# A minibinder against Ulex europaeus anti-H(O) lectin 1

The starting design was a 73-residue helical minibinder that lay with its third and fourth helices against surface loops of its target, anti-H(O) lectin 1 from Ulex europaeus. All structures and effects on binding were computational predictions rather than measurements.

Target sequence: SDDLSFKFKNFSQNGKDLSFQGDASVIETGVLQLNKVGNNLPDETGGIARYIAPIHIWNCNTGEVASFITSFSFFMETSANPKAATDGLTFFLAPPDSPLRRAGGYFGLFEDTKDNDSSYQTVAVEFDTIGSPVNFDDPGFPHIGIDVNRVKSINAERWNKRYGLNNVANVEIIYEASSKTLTASLTYPSDQTSISVTSIVDLKEILPEWVSVGFSGGTYIGRQATHEVLNWYFTSNLINTNS

Starting binder sequence: DEVEELVEEFLRAFRSGRPESELKRLLRELFKKAPPSEVVDKLDDGMEDFSNKEKFEVRKLVREVYDRIKREQ

Predicted complex (target, then binder):
């Protein structure tokens, strides 16, 4: 089988087993920071961090698709102006060689000029802190969403906790290959709030056989927010039965 | 103040359907007078009652003008 598991209790071994694009880095405290913070610059800031090894997510010879479970904690902080909380972060599966794309509400995964394009070959779970001003068809409130080849989620769930400021969020994402069900659950331990979103997603129709998994995030022009991942567990199981 | 007045002028021009060239000129003047964070803050404040489509279109124009300014530098 082409099973893979890895665990980052934190990211204190800076840069090891991860690759970075754009502004993403590991800071001295062992936290994965997806964009630059601290300076009020006019520039957009965003980045991608990927696990270094590709994941065999489906096999064209057998038709088998992997199941996976991933979990992580994230933290978002913004300035005193709540409107400055932009734009969020994603967990994604995409081609290992996919480039860094438009930041802000496109999360470094998509372009504003190329909507709903199968060439992206991308599945993502977005944690969108701003809502509508960034995305054309966004539901207009902070949400978690499942994205397939476009930033407009195929399904989304509103979160009532404004941006999760100063609160650690725990995420679990489960893909069940047998039912083609992708479920993302978000929990704020501080007040026991939990929400989830689920969709049917046929991975072999969207993704290449080998993918990278990782995080992306960023801000819109002139905005500041932290988008930080604190830990990360991933496991995938692909049964390679010869036929 | 001068930045707020220019933001109001831009938003009126946008909602009145003024030519894109005029809208971009006004945004360029805004970026000359204030840092991007101030420009975006004041635009967002003035667009609280705008539709999602309107907000999206303004943010698209802002990004186009910003990108052009960065290329000229």
């Amino acid at each position: 089988s082409d099973d893979l598991s890895f665990k980052f209790k934190n990211f204190s071994q800076n840069g090891k087993d991860l690759s970075f694009q754009g502004d993403a880095s590991v800071i001295e405290t062992g936290v994965l920071q997806l964009n630059k913070v601290g300076n009020n610059l006019p520039d957009e800031t965003g980045g991608i961090a990927r696990y270094i090894a590709p994941i065999h997510i489906w096999n064209c010879n057998t038709g088998e698709v992997a199941s996976f479970i991933t979990s992580f904690s994230f933290f978002m902080e913004t300035s005193a102006n709540p409107k400055a909380a932009t734009d969020g972060l994603t967990f994604f599966l995409a081609p290992p060689d996919s480039p860094l794309r438009r930041a802000g509400g496109y999360f470094g995964l998509f372009e504003d000029t190329k909507d709903n394009d199968s060439s992206y070959q991308t599945v993502a779970v977005e944690f969108d802190t701003i809502g509508s001003p960034v995305n054309f068809d966004d539901p207009g409130f902070p949400h978690i969403g499942i994205d397939v080849n476009r930033v407009k989620s195929i399904n989304a769930e509103r979160w009532n906790k404004r941006y999760g400021l100063n609160n650690v969020a725990n995420v679990e994402i489960i893909y069940e290959a047998s039912s083609k069900t992708l479920t993302a659950s978000l929990t704020y331990p501080s007040d026991q709030t939990s929400i989830s979103v689920t969709s049917i997603v046929d991975l072999k129709e969207i993704l290449p056989e080998w993918v990278s998994v990782g995080f992306s995030g960023g801000t819109y022009i002139g905005r500041q927010a932290t988008h930080e991942v604190l830990n990360w567990y991933f496991t995938s199981n692909l049964i390679n039965t010869n036929s | 103040d001068e930045v707020e007045e220019l933001v109001e002028e831009f938003l009126r021009a946008f909602r009145s359907g003024r030519p894109e060239s005029e809208l971009k000129r006004l945004l360029r003047e805004l970026f000359k007078k204030a840092p991007p964070s101030e420009v975006v803050d004041k635009l967002d404040d003035g667009m609280e009652d705008f539709s999602n489509k309107e907000k999206f279109e303004v943010r698209k124009l802002v990004r186009e003008v910003y990108d052009r300014i960065k290329r000229e530098q």

On binder helix 3, D41, D44, D45 and E48 paired with target R223 or K83, while V40 rested against target Y220 and R223. Helix 4 ran from target P133, V134 and F136, past Y220 and I221, to R102 and D43.

## Charged side chains on helices 3 and 4

In round 1, introducing K53E gave a predicted affinity that was probably compromised. The helix 4 lysine had lain against target F136. The variant could not be placed reliably on the target, leaving the cause unclear, and the starting design remained the current lead.

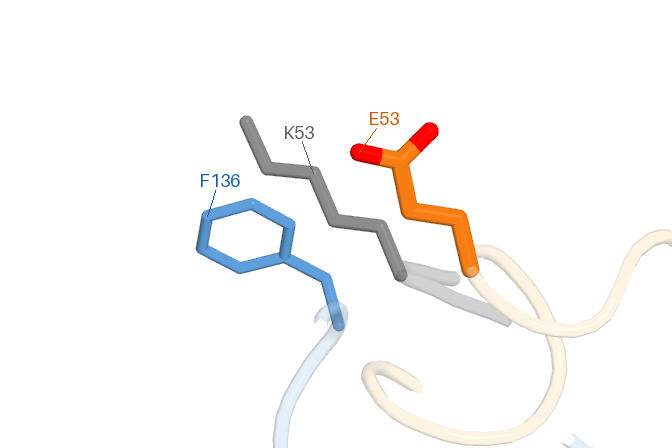
K53E beside target F136, with the old side chain in gray, the new one in orange and the target in blue. Only one of the repeated predictions is pictured each time, with dashes for its possible hydrogen bonds; some don't hold up in repeat predictions, and the text doesn't count them.

Carrying D41E in round 2, the binder was predicted to attach less firmly. The helix 3 aspartate had formed a hydrogen bond to target N81 and a salt bridge to R223, whereas the variant had no dependable binding mode. Because charge was preserved, side-chain length may have mattered. The edit was dropped.

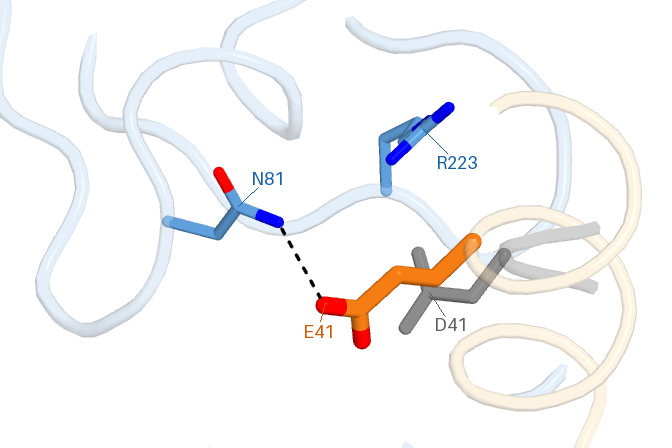
D41E with target N81 and R223.

## Along helix 4

Once Y66W was introduced in round 3, the design became a tighter binder in the model. Tryptophan kept the tyrosine's hydrogen bond to target D43 and its contact with I221, and also reached P42. Nearby, binder K70 settled against target D43. The indole, a broad ring system with a hydrogen-bond donor, could meet both the acidic and nonpolar parts of this patch. The variant became the current lead.

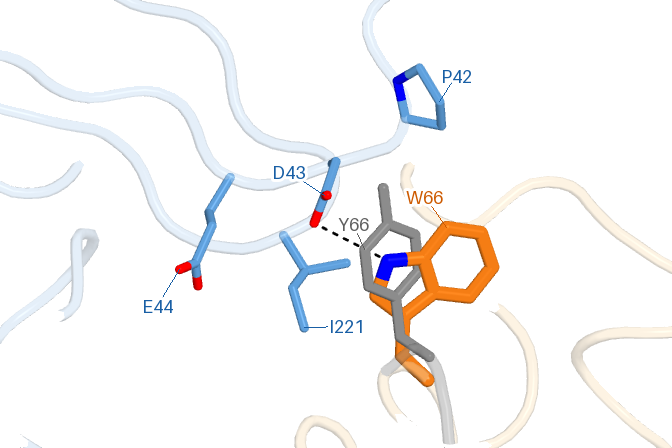
Y66W with target P42, D43, E44 and I221.

The N52H variant of round 4 showed essentially unchanged predicted binding. Asparagine had only grazed the target loop spanning P133 to G140, whereas histidine nestled into it and hydrogen-bonded along its backbone. The richer contacts brought no evident benefit, and N52 was retained.

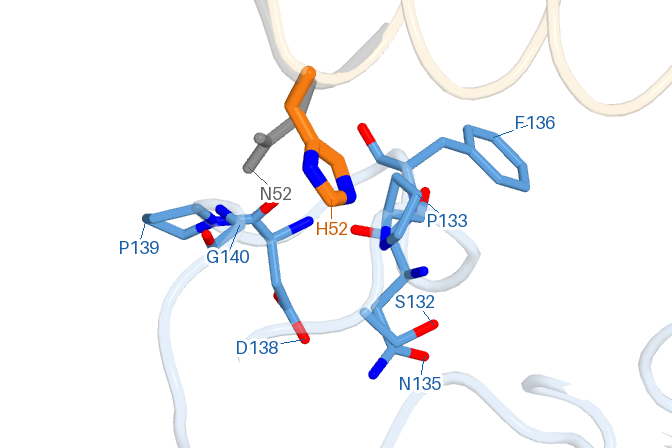
N52H with target loop residues including P133, N135, F136, D138 and G140.

With K70S in round 5, binding was expected to decrease relative to the current lead. Lysine had formed a salt bridge with target D43, which the short, neutral serine scarcely reached, and binder W66 lost contact with target P42. The charge pair probably helped secure this end of the helix, and K70 was kept.

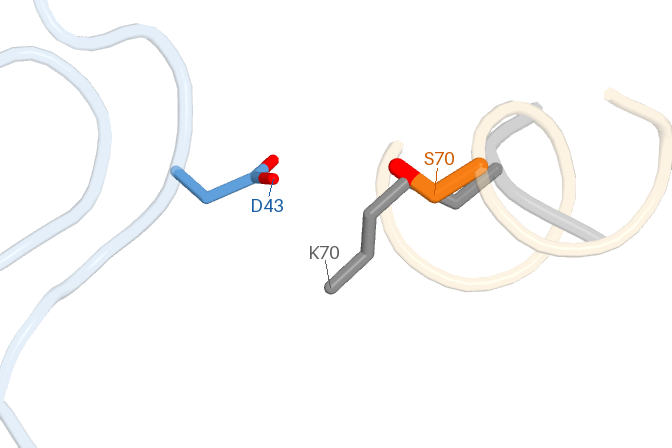
K70S with target D43.

In the R63Y variant of round 6, modelled recognition of the target was intact. Arginine had paired with target D112 but sat near the like-charged R102. Tyrosine gave up both charge interactions, lay against target Y106 and Y220 among others, and hydrogen-bonded to the A103 backbone. Gains and losses may have cancelled, and the edit was not adopted.

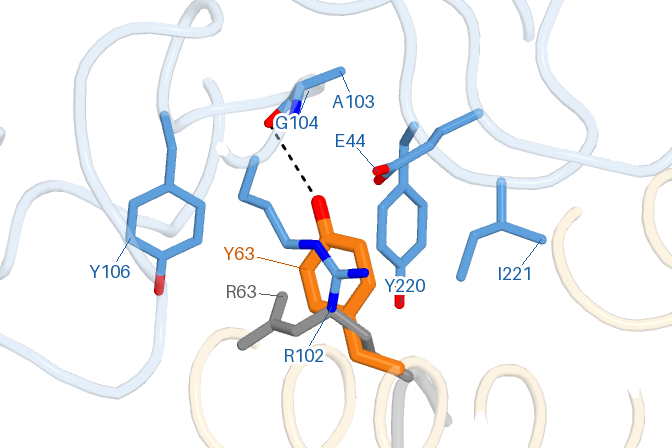
R63Y with target R102, A103, Y106, Y220 and I221.

Introduced again in round 7, now alongside W66, K53E lowered the computed affinity. Glutamate hydrogen-bonded to target N135 but lost the packing against F136. Together with round 1, this suggested that lysine's long, positively tipped chain suited the aromatic neighbour better than a carboxylate did. K53 stayed.

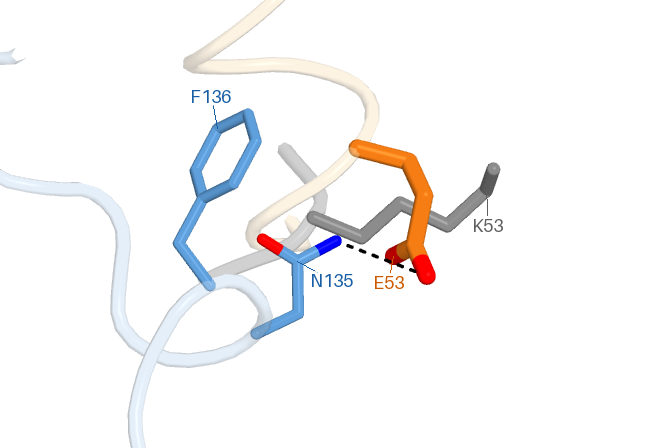
K53E with target N135 and F136.

Carrying W66R in round 8, the binder was expected to hold the target less firmly. Arginine formed a salt bridge with target D43 and still touched I221, but neither it nor binder P36 reached target P42, and binder F56 parted from target F136. The new charge pair apparently did not compensate for the altered fit, and the edit was discarded.

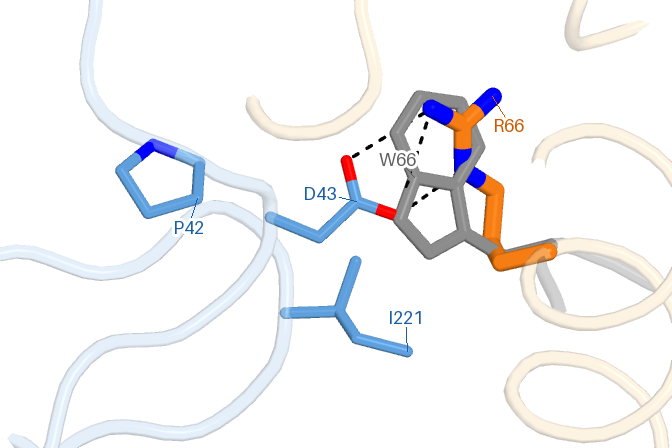
W66R with target P42, D43 and I221.

Once R59F was introduced in round 9, the design was predicted to bind more tightly. Arginine had rested on target Y220, close to the positive charge of R223. Phenylalanine preserved the packing and backbone hydrogen bond with Y220 and added contact with target P133. Relief of repulsion and better nonpolar packing plausibly both contributed, and R59F+Y66W became the current lead.

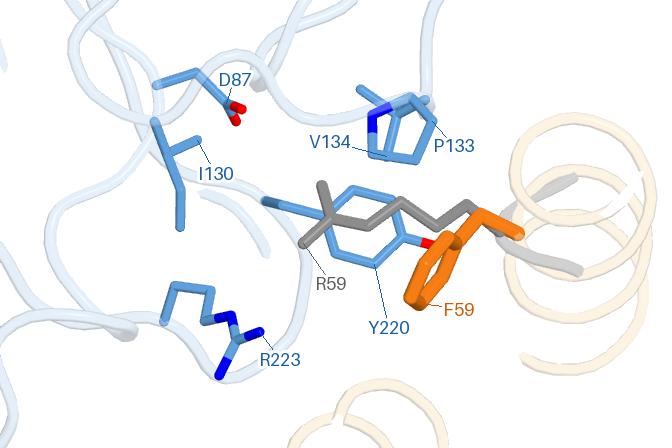
R59F with target P133, V134, Y220 and R223.

## Across helices 2, 3 and 4

The K32E variant of round 10 showed about the same computed binding. Neither side chain at this helix 2 position engaged the target consistently, which probably explained why charge reversal was tolerated. The edit was not carried forward.

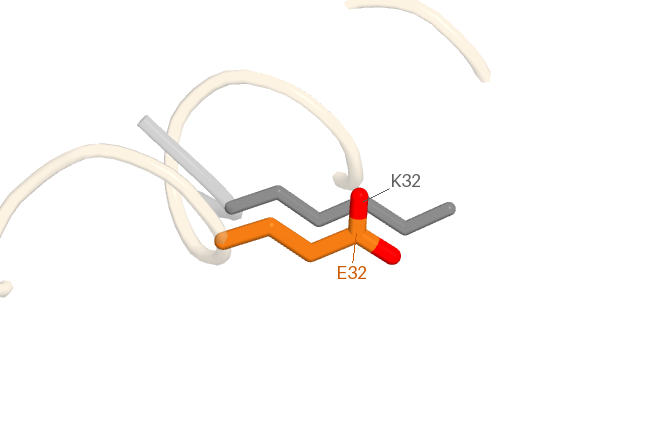
K32E, with no target residue near enough to draw.

With W66N in round 11, binding was expected to stay level with the current lead, which kept W66. Asparagine maintained the hydrogen bond to target D43 and contact with I221 but lost P42, while binder S37 and R63 gained polar contacts with target N40 and E44, respectively. A large ring thus seemed dispensable in this background. Tyrosine had also engaged D43 and I221, so these contacts did not fully explain the preferences at position 66.

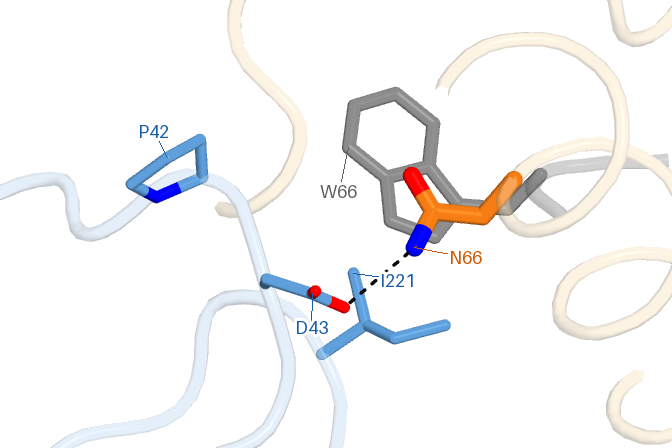
W66N with target P42, D43 and I221.

In the M47S variant of round 12, predicted recognition of the target was slightly better. Neither methionine nor the smaller, polar serine at this helix 3 position made lasting contact with the target, so the contacts offered no explanation. The edit joined the current lead.

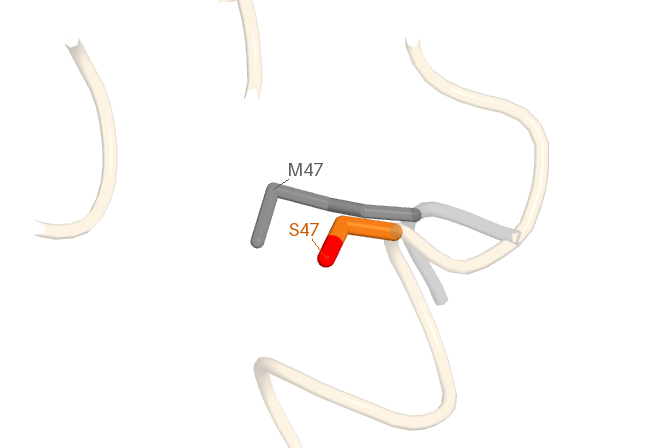
M47S, with no target residue near enough to draw.

Introduced in round 13, F56K compromised the predicted affinity. The helix 4 phenylalanine had covered target P133, V134 and N135, and lysine exchanged this packing for a salt bridge to D137. Although binder D44 also gained polar contacts, this stretch of loop appeared to prefer a nonpolar ring. F56 was retained.

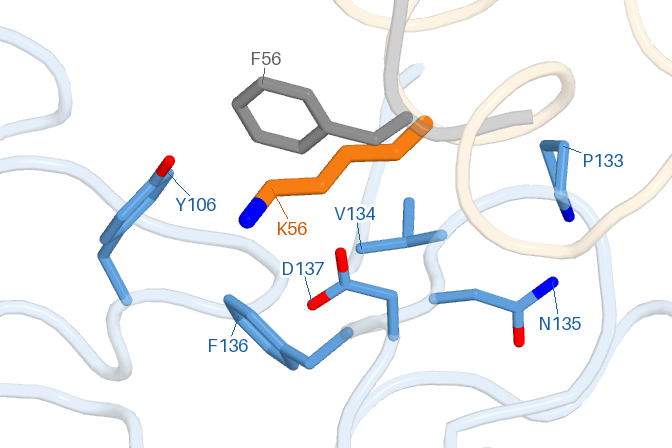
F56K with target P133, V134, N135 and D137.

Carrying D44E in round 14, the binder was predicted to attach about as firmly as before. The longer helix 3 side chain kept the salt bridge to target R223, hydrogen-bonded to S132 and touched P133 and V134. Binder F56 lost its own contact with target V134, possibly offsetting these gains, and the edit was left out.

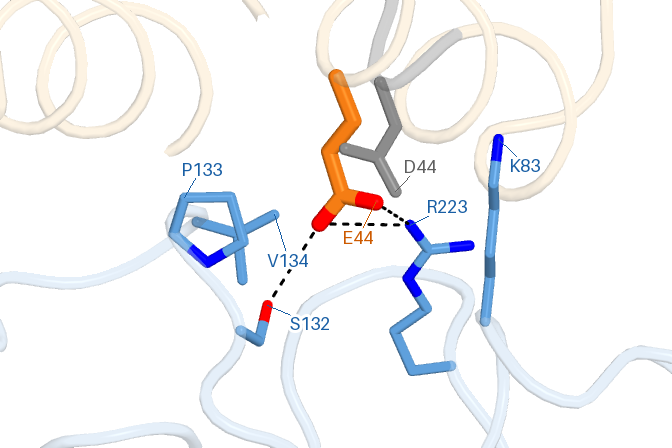
D44E with target K83, S132, P133, V134 and R223.

## The interface as a whole

The best design was M47S+R59F+Y66W. Its predicted binding was far better than that of the starting design, and its interface was modelled with moderate confidence.

Final binder sequence: DEVEELVEEFLRAFRSGRPESELKRLLRELFKKAPPSEVVDKLDDGSEDFSNKEKFEVFKLVREVWDRIKREQ

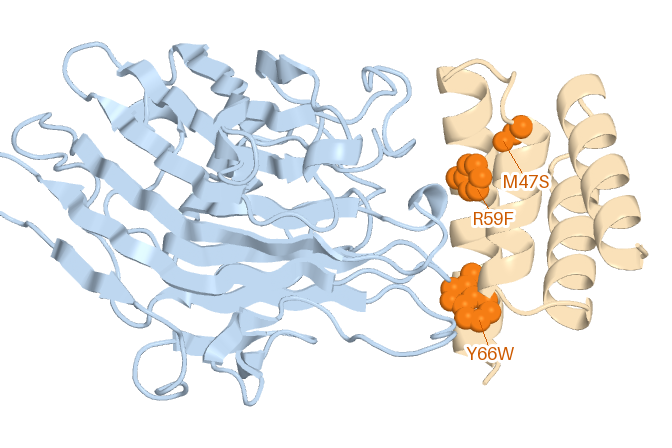
The final complex, with the target in pale blue, the binder in pale orange and side chains that differ from the start as orange spheres.

The predictions favored an aromatic centre, with binder F56 and F59 against target P133, V134 and Y220. At binder position 66, facing target D43 and I221, they preferred tryptophan to tyrosine or arginine, with asparagine a comparable alternative. Around this centre they favored the short acid D41 beside target R223, either acid at binder position 44, K53 against target F136, and K70 paired with target D43. They argued against positive charge at binder positions 56, 59 and 66, glutamate at 41 or 53, and serine at 70. Extra contacts alone, as at binder positions 44, 52 and 63, were not enough to improve predicted binding.